# Shaping a minibinder against Adagio protein 1

The target was Adagio protein 1 from Mesangiospermae, possibly a single domain of it: MEWDSNSESDLSGDEEEEEEEEEEESGEGLLQPSPCGFVVTDALEPDNPLIYVNSVFEMVTGYRAEEVLGRNCRFLQCRGPFAKRRHPLVNPTVVAEIRRCLEEGIEFEGELLNFRKDGSPLMNRLRMTPIYGDDETITHIIGIQVFTEVTLDLGGSGQGTCKSIR

The starting design was a helical minibinder of 83 residues: QGNWEKLLEYFGFKNSEELIDWFVEEFAEAFRRRKGISEGQFERIIRKLRELLREAIREYQEELDSLDLSDEELRRLFEQFYR

This is the structural model for those sequences.
């Protein structure tokens, strides 16, 4: 009695060979598109909470505005929404430089490992610029992200290379 | 015809400035409703945003145009925006 749509139609009996996987390897070295995501923070509030993210940011990262507004962008350094800590492969020197630039009120430009909501890795070429108000207080930070898909190489031989072309 | 220009055509933009205008208008539509932001401060944010976008796009264009990409490879890049 067949009432359902669960048709296990593997009647072909072919020994699903993984030969099709070879072509994916030849394509993985290509530069991923660099959508210009951008965000704005309220620098007058503690910890620079997000007050705007653009639609490209949402599409690329998988995070919707309503779940990230009011938070600091560092959540992108965690592999998925349930991770409690910055991922170990995120370069701590870059993170420290970002903090220094924000504290000093100067611009930052660099690359930082980030993650989509589904946990897939992204290289974020980040530019951050403070916006000053009339009294020379920093009122906002603009962040521009150019994302590139990357592959993490858990073998640790330095072959998990992000192909970032400058 | 470089890779960046082809990618822009996939998006339906004639040039980088049209893309920047689209980014800025999207921001302006959402941000204009916020209270407590003076017209002057709004214009500072807009002006800086355009400057940052131009620099990021220029740099990306240079990198993309240096690659020898097939039309299929370029189309795959475009499709990543619409996962």
């Amino acid at each position: 009695m067949e009432w359902d749509s669960n048709s296990e139609s593997d009647l072909s009996g072919d020994e699903e060979e993984e030969e099709e996987e070879e072509e994916e390897e030849s394509g993985e070295g290509l530069l991923q598109p660099s959508p210009c995501g951008f965000v704005v923070t309220d620098a007058l509030e503690p910890d620079n909470p997000l007050i705007y993210v653009n639609s490209v940011f949402e599409m690329v990262t998988g995070y919707r505005a309503e779940e990230v507004l009011g938070r600091n962008c560092r959540f992108l350094q965690c592999r998925g929404p349930f991770a409690k800590r910055r991922h170990p492969l995120v370069n701590p020197t870059v993170v420290a430089e970002i903090r220094r630039c924000l504290e000093e009120g100067i611009e930052f430009e660099g690359e930082l490992l980030n993650f989509r909501k589904d946990g897939s890795p992204l290289m974020n070429r980040l530019r951050m610029t403070p916006i000053y108000g009339d009294d020379e207080t920093i009122t906002h930070i603009i962040g521009i992200q150019v994302f590139t898909e990357v592959t993490l190489d858990l073998g640790g031989s330095g072959q998990g290379t992000c192909k970032s072309i400058r | 015809q470089g890779n960046w220009e082809k990618l822009l055509e996939y998006f339906g933009f004639k040039n980088s400035e049209e893309l920047i205008d689209w980014f800025v208008e999207e921001f302006a539509e959402a941000f204009r409703r916020r209270k407590g932001i003076s017209e002057g401060q709004f214009e500072r944010i807009i002006r800086k945003l355009r400057e940052l976008l131009r620099e990021a796009i220029r740099e990306y264009q240079e990198e993309l145009d240096s690659l020898d990409l097939s039309d299929e490879e370029l189309r795959r890049l475009f499709e990543q925006f619409y996962r």

The site centred on strands carrying the target's Phe38, Val40, Ile51, Tyr52, Ile131, Ile142 and Ile144. Beside them lay a proline-containing loop, from Leu30 to Cys36, and charged residues including Arg125, Arg127 and Asp134. The binder's second and third helices covered the strands, while its fourth reached the loop.

All structures and binding outcomes here were computed, and none was tested experimentally. Each step changed the best design so far and was compared with it. Headings name binder residues.

## 1. Tyr60 and Leu67

Methionine in place of Tyr60 and glutamate in place of Leu67 left computed binding about level. Met60 traded the ring's contacts with target Pro33 and Ser34 for Pro35 and Val146, while Glu67 formed a salt bridge with target Arg166. These new partners brought no net benefit, and the starting design stayed.

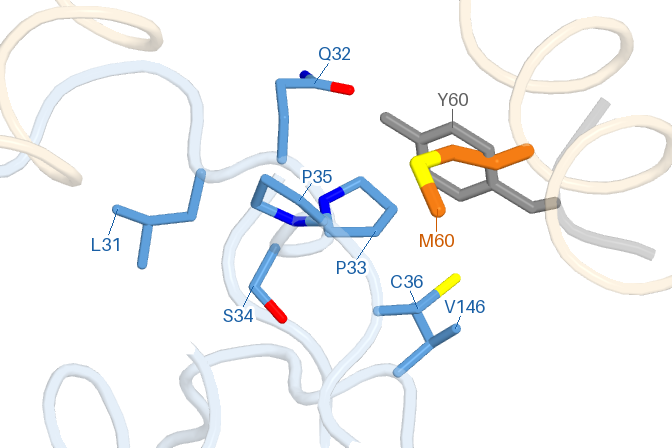
Methionine in place of Tyr60 near target Pro33, Pro35 and Val146, with the old side chain gray, the new one orange and target residues blue. Only one of the repeated predictions is pictured each time, with dashes for its possible hydrogen bonds; the text goes by what most predictions agree on, which may be fewer bonds.

## 2. Phe27, Arg34 and Arg44

Methionine in place of Phe27, glutamine in place of Arg34 and valine in place of Arg44 were together predicted to be harmless, but were not kept. The binder shifted, and Met27 held target Phe38 and Tyr52 while ceding Val40 to binder Phe31. Gln34 hydrogen-bonded to the backbone of target Ile51. Val44 lost the salt bridge to target Asp134, which therefore seemed dispensable here.

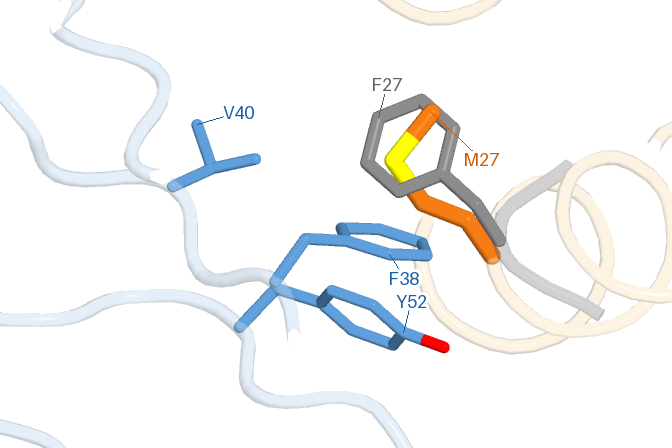
Methionine in place of Phe27, with target Phe38, Val40 and Tyr52.

## 3. Phe27, Arg34 and Gln80

With methionine in place of Phe27, phenylalanine in place of Arg34 and asparagine in place of Gln80, predicted affinity held steady. In a shifted pose, Phe34 covered target Val40, Ile51 and Tyr52, perhaps making up for Met27's shorter reach. Position 80 remained peripheral, and the starting design stood.

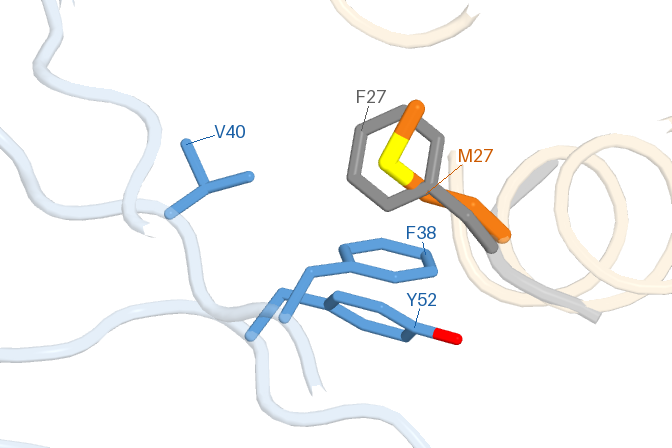
Methionine in place of Phe27 near target Phe38, Val40 and Tyr52, with the old binder laid onto the new pose.

## 4. Phe31 and Gln41

Tryptophan in place of Phe31 and leucine in place of Gln41 ranked about equally with the start and were set aside. As the binder moved, the larger ring kept target Ile51 and reached His140. Leu41 also met that histidine but could not hydrogen-bond to target Thr139, so added packing may have offset a lost polar contact.

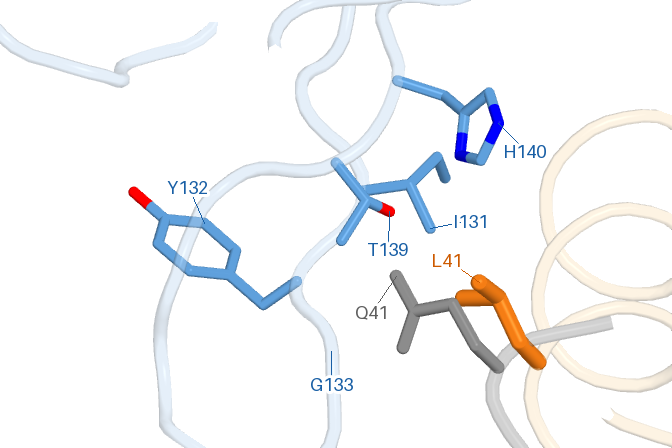
Leucine in place of Gln41, with target Thr139 and His140.

## 5. Leu64 and Phe81

Computed binding hardly moved with phenylalanine in place of Leu64 and leucine in place of Phe81. Previously unengaged, position 64 now rested on target Pro33, while position 81 slid from target Pro35 to Ser34. Contacts along the loop were mostly redistributed, and neither change was adopted.

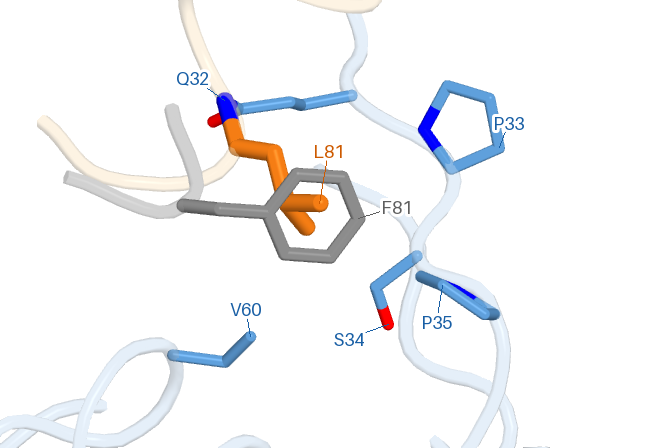
Leucine in place of Phe81, with target Pro33, Ser34 and Pro35.

## 6. Phe27, Leu52 and Leu64

Leucine in place of Phe27, threonine in place of Leu52 and phenylalanine in place of Leu64 sent predicted affinity sharply down and were discarded. The binder shifted, Leu27 lost target Val40, and Phe64 found no lasting partner. Leu52 had spanned target Thr129, Ile142 and Ile144, but the shorter, more polar threonine retained only Ile144. Thinning both hydrophobic contacts at once probably undermined the fit.

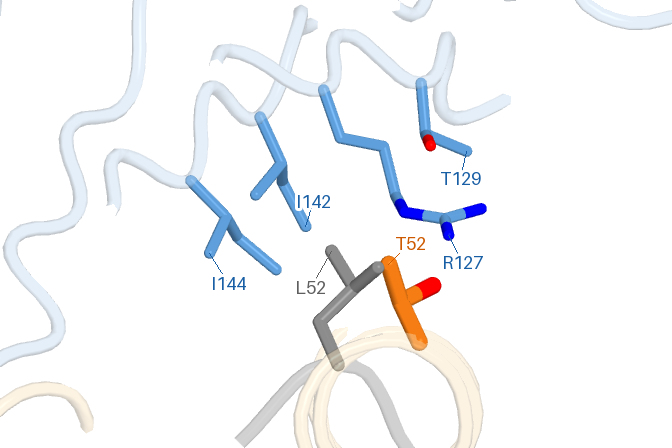
Threonine in place of Leu52, with target Thr129, Ile142 and Ile144.

## 7. Lys48, Ala56 and Leu64

A design with leucine in place of Lys48, glutamate in place of Ala56 and methionine in place of Leu64 scored level with the start, which was retained. Leu48 gave up the salt bridge to target Glu107 and contact with Thr129, but kept Ile131 and Ile142, suggesting that lysine's carbon chain did useful work. Glu56 paired with target Arg127 and touched Ile144, while Met64 only grazed the loop.

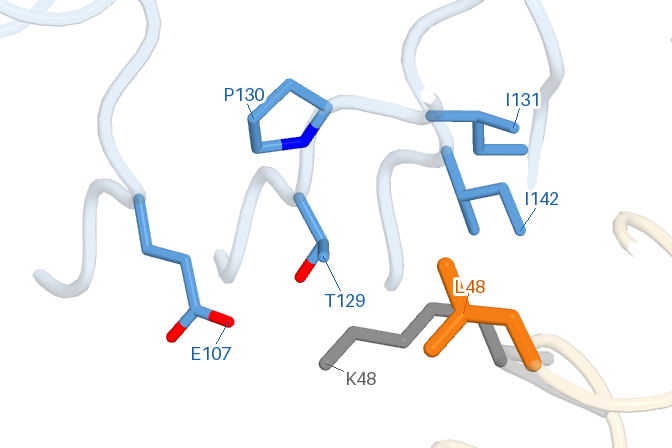
Leucine in place of Lys48, with target Glu107, Ile131 and Ile142.

## 8. Glu26 and Ala56

Asparagine in place of Glu26 and proline in place of Ala56 raised computed binding, giving a new best design so far. Asn26 lost the hydrogen bond to target Ser55. Pro56 settled against target Cys36, which alanine had only brushed, and binder Glu59 switched its salt bridge from target Arg127 to Arg125. Proline can bend a helix and may have adjusted its approach to the loop, although neither change was tested alone.

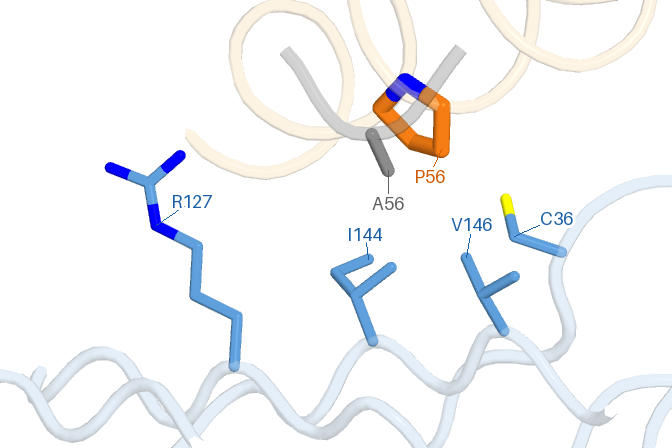
Proline in place of Ala56, with target Cys36, Arg127 and Ile144.

## 9. Arg34, Pro56 and Glu63

Alanine in place of Arg34, methionine in place of Pro56 and asparagine in place of Glu63 ranked far worse and were dropped. The shortened side chains at 34 and 63 lost target Ile51 and Leu30, respectively. Met56 left target Cys36 for Arg127 and Ile144, and the pose shifted. Losses at both ends of the interface may have added up.

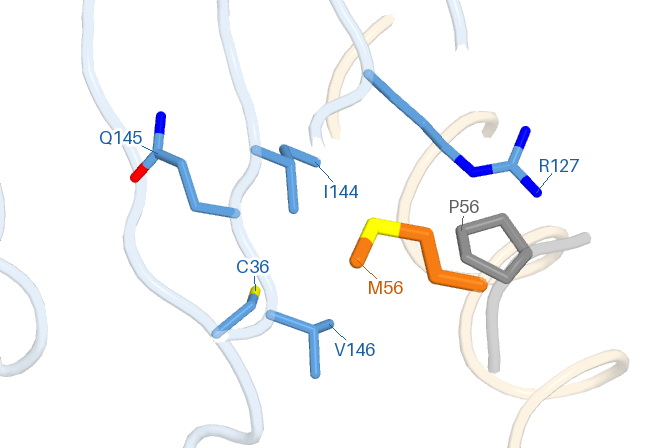
Methionine in place of Pro56 near target Cys36, Arg127 and Ile144, with the old binder laid onto the new pose.

## 10. Phe27 and Tyr60

Predicted affinity fell steeply with histidine in place of Phe27 and phenylalanine in place of Tyr60, so neither was kept. His27 hydrogen-bonded to target Tyr52 but abandoned Phe38 and Val40, a nonpolar patch likely ill suited to its polar ring. With the binder displaced, Phe60 lay on target Leu31 and Gln32, away from Ser34 and Pro35.

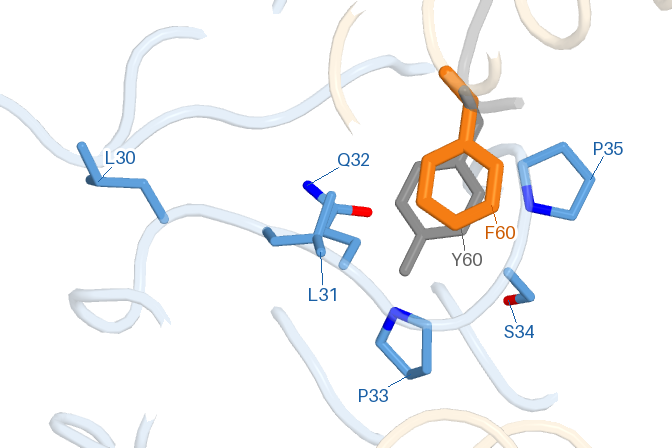
Phenylalanine in place of Tyr60, with the target loop from Leu30 to Pro35.

## 11. Ile37, Lys48 and Leu64

Leucine in place of Ile37, valine in place of Lys48 and arginine in place of Leu64 were predicted to be harmful as a set and were rejected. Positions 37 and 64 stayed marginal. Val48 lost target Thr129, but so had the tolerated leucine in step 7. Valine's poorer fit to a helix, or the loss of binder contacts with target Gly29 and Leu30, may have mattered more.

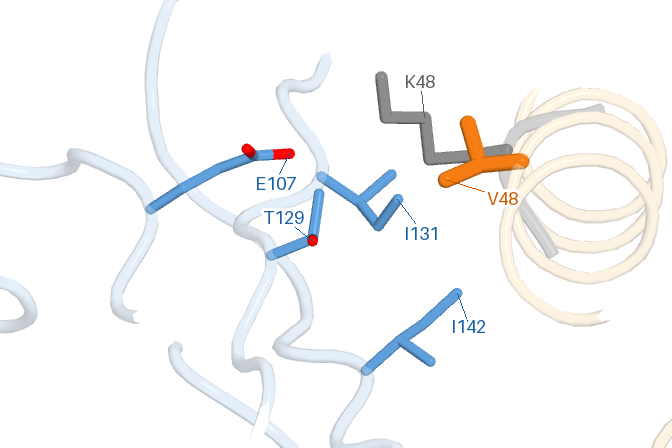
Valine in place of Lys48, with target Thr129, Ile131 and Ile142.

## 12. Leu19 and Gln80

With phenylalanine in place of Leu19 and arginine in place of Gln80, computed binding went down, and the step 8 design remained. Phe19 gained contact with target Pro35, while position 80 still only skimmed the surface. Binder Leu52 lost target Thr129 and the loop contacts rearranged, but no clear cause emerged.

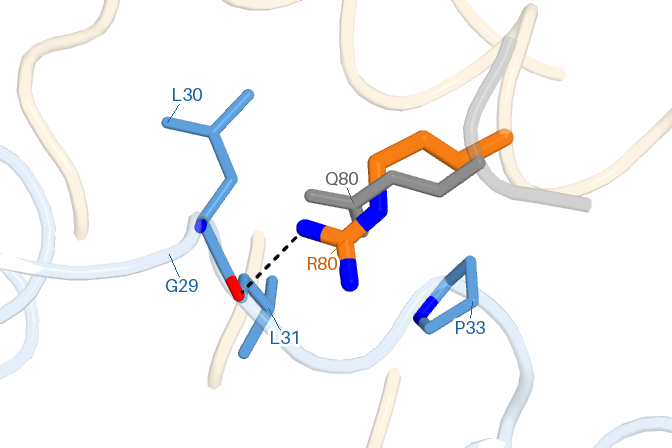
Arginine in place of Gln80, with target Leu30, Leu31 and Pro33.

## 13. Leu52 and Phe81

Tyrosine in place of both Leu52 and Phe81 scored below the best design so far and was not adopted. The binder's new Tyr52 reached target Glu107 and Arg127 and hydrogen-bonded to the Met128 backbone, but lost Ile142. The pose shifted, and Tyr81 lacked phenylalanine's hold on target Pro33 to Pro35. The bulk at 52 may have levered the binder out of position.

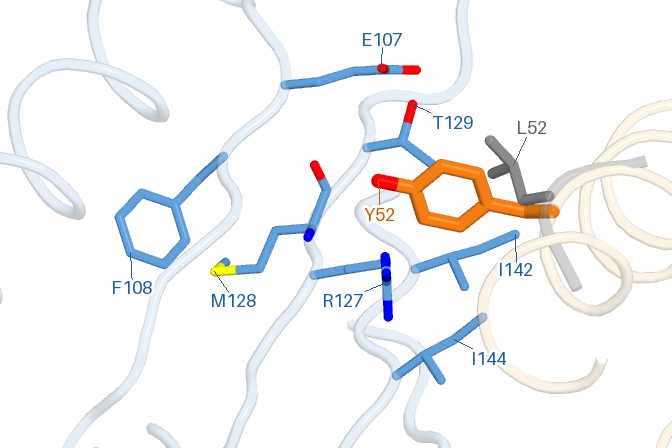
Tyrosine in place of Leu52 near target Glu107, Met128 and Ile142, with the old binder laid onto the new pose.

## 14. Leu19, Lys35 and Phe81

Predicted affinity rose with phenylalanine in place of Leu19, glycine in place of Lys35 and tyrosine in place of Phe81, making this the best design so far. Positions 19 and 35 had no lasting target contact before or after. Tyr81 released target Pro33 but kept Ser34 and Pro35, added the helical Val56, Met59 and Val60, and made a backbone hydrogen bond with Ser55.

Bridging loop and helix plausibly helped. However, Phe19 and Tyr81 had each appeared in a poorer design, so their value seemed to depend on context. Gly35 may have eased a turn in the binder.

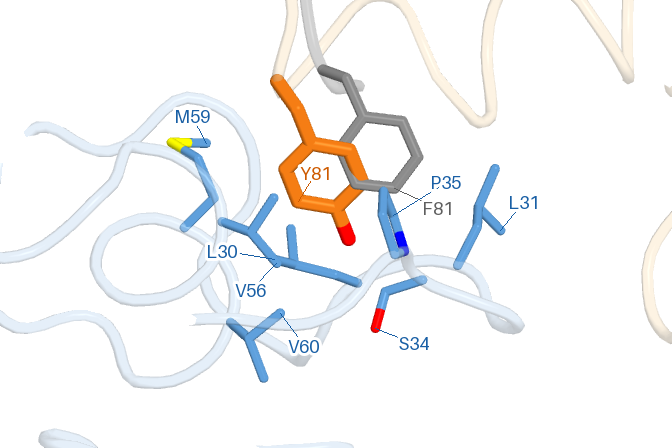
Tyrosine in place of Phe81, with target Pro35, Val56, Met59 and Val60.

## 15. Asn26, Arg34 and Arg44

Tyrosine in place of Asn26, lysine in place of Arg34 and glutamine in place of Arg44 ranked much worse and were discarded. Tyr26 found no partner, and Lys34 lost arginine's salt bridge to target Asp42 and most of its contact with Ile51. Gln44 exchanged the bridge to target Asp134 for contacts with Ile131 and Tyr132. Since both arginines had been replaceable in step 2, the accompanying shift, which pulled binder Phe23 off target Phe38, may have counted as much as the charges.

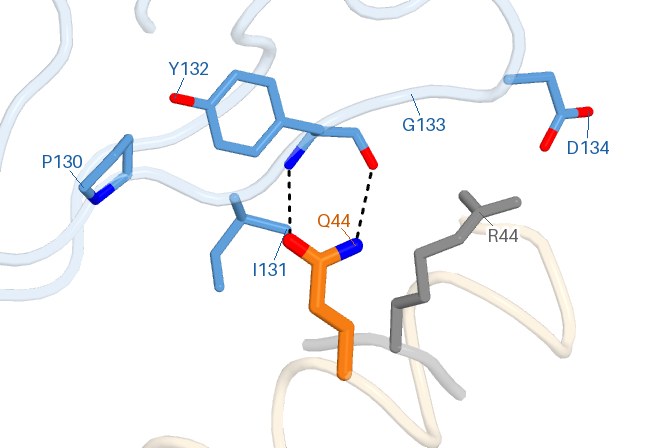
Glutamine in place of Arg44, with target Ile131, Tyr132 and Asp134.

## 16. Tyr60 and Leu64

Computed binding dropped heavily with leucine in place of Tyr60 and isoleucine in place of Leu64, and both were rejected. Tyrosine had covered target Pro33 to Pro35, whereas leucine merely brushed Ser34. Ile64 made no lasting contact, and the binder shifted. Branched leucine perhaps matched this loop less well than a flat ring or the flexible methionine of step 1.

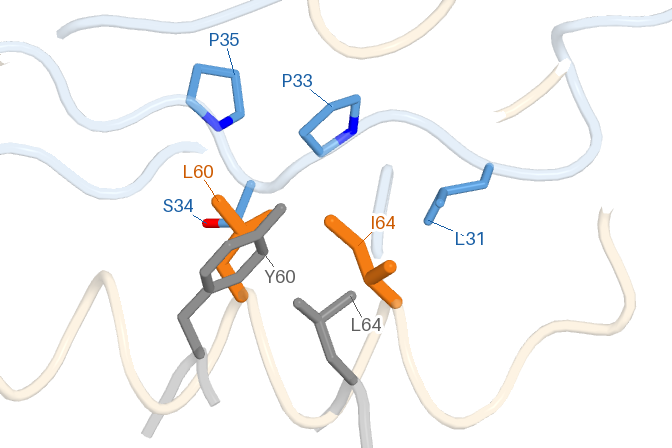
Leucine in place of Tyr60 and isoleucine in place of Leu64, with target Pro33, Ser34 and Pro35.

## 17. Phe27 and Leu64

Histidine in place of Phe27 and methionine in place of Leu64 scored far below the best design so far, which stayed. His27 kept target Phe38 and hydrogen-bonded to Tyr52, but again lost Val40 as the pose shifted. Met64 reached target Leu31. That methionine had been tolerated in step 7, making histidine's polarity the likelier problem.

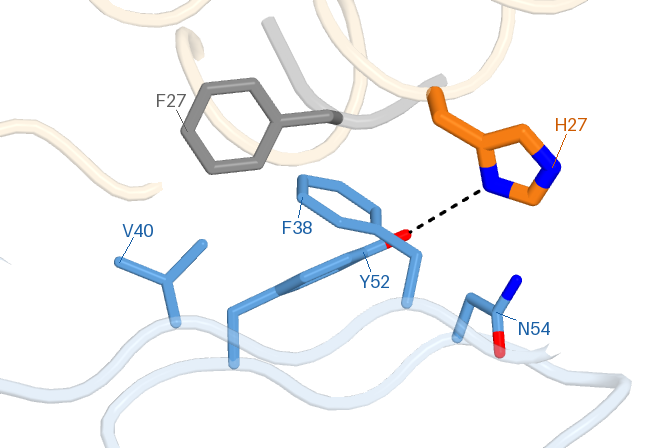
Histidine in place of Phe27, with target Phe38, Val40, Tyr52 and Asn54.

## 18. Asn26 and Tyr60

Glycine in place of Asn26 and phenylalanine in place of Tyr60 left predicted affinity essentially unchanged and were not carried forward. Position 26 still only grazed target Tyr52. Phe60 preserved tyrosine's contacts with target Pro33, Ser34 and Pro35, suggesting that the hydroxyl was unnecessary and pointing again to His27 in step 10.

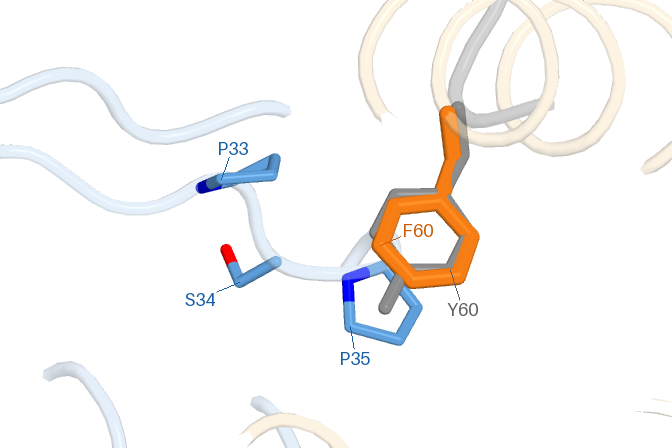
Phenylalanine in place of Tyr60, with target Pro33, Ser34 and Pro35.

## What this target wants from a binder

The best design overall came from step 14 and ranked above the start, with a confidently predicted interface. It carried Phe19, Asn26, Gly35, Pro56 and Tyr81: QGNWEKLLEYFGFKNSEEFIDWFVENFAEAFRRRGGISEGQFERIIRKLRELLREPIREYQEELDSLDLSDEELRRLFEQYYR

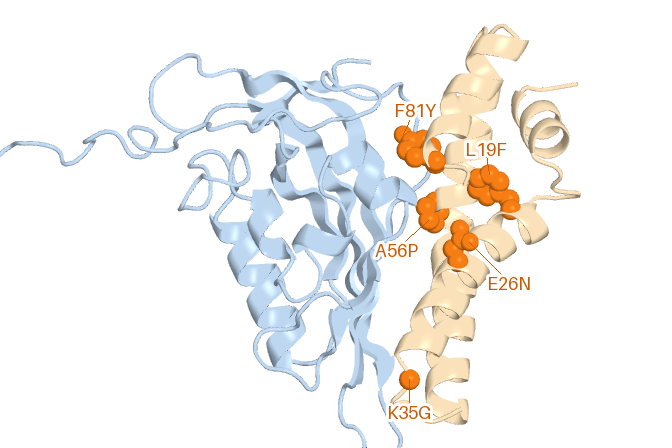
The final complex, with the target pale blue, the binder pale orange and side chains that differ from the start as orange spheres.

The predictions favored nonpolar coverage of the strands. Binder position 27 suited phenylalanine, or methionine in the combinations tried, against target Phe38 and Tyr52. Position 52 suited leucine against target Ile142 and Ile144, and position 48 suited lysine or leucine over Ile131 and Ile142. Binder Phe23 and Leu49, never varied, also covered target Phe38.

Along the target's loop, the predictions favored an aromatic ring at binder position 60. The improved designs added Pro56 against target Cys36 and then Tyr81 between loop and helix, though neither effect was isolated. Binder Arg34, Arg44 and Glu59 supplied salt bridges at the rim, while extra bridges brought no evident predicted gain.

The combinations predicted to be most harmful all shifted the pose. On that evidence, the choices to be wary of were histidine at binder position 27, threonine at 52, leucine at 60, and alanine or lysine at 34. Tyrosine at 52 accompanied a smaller decline, despite its new hydrogen bond.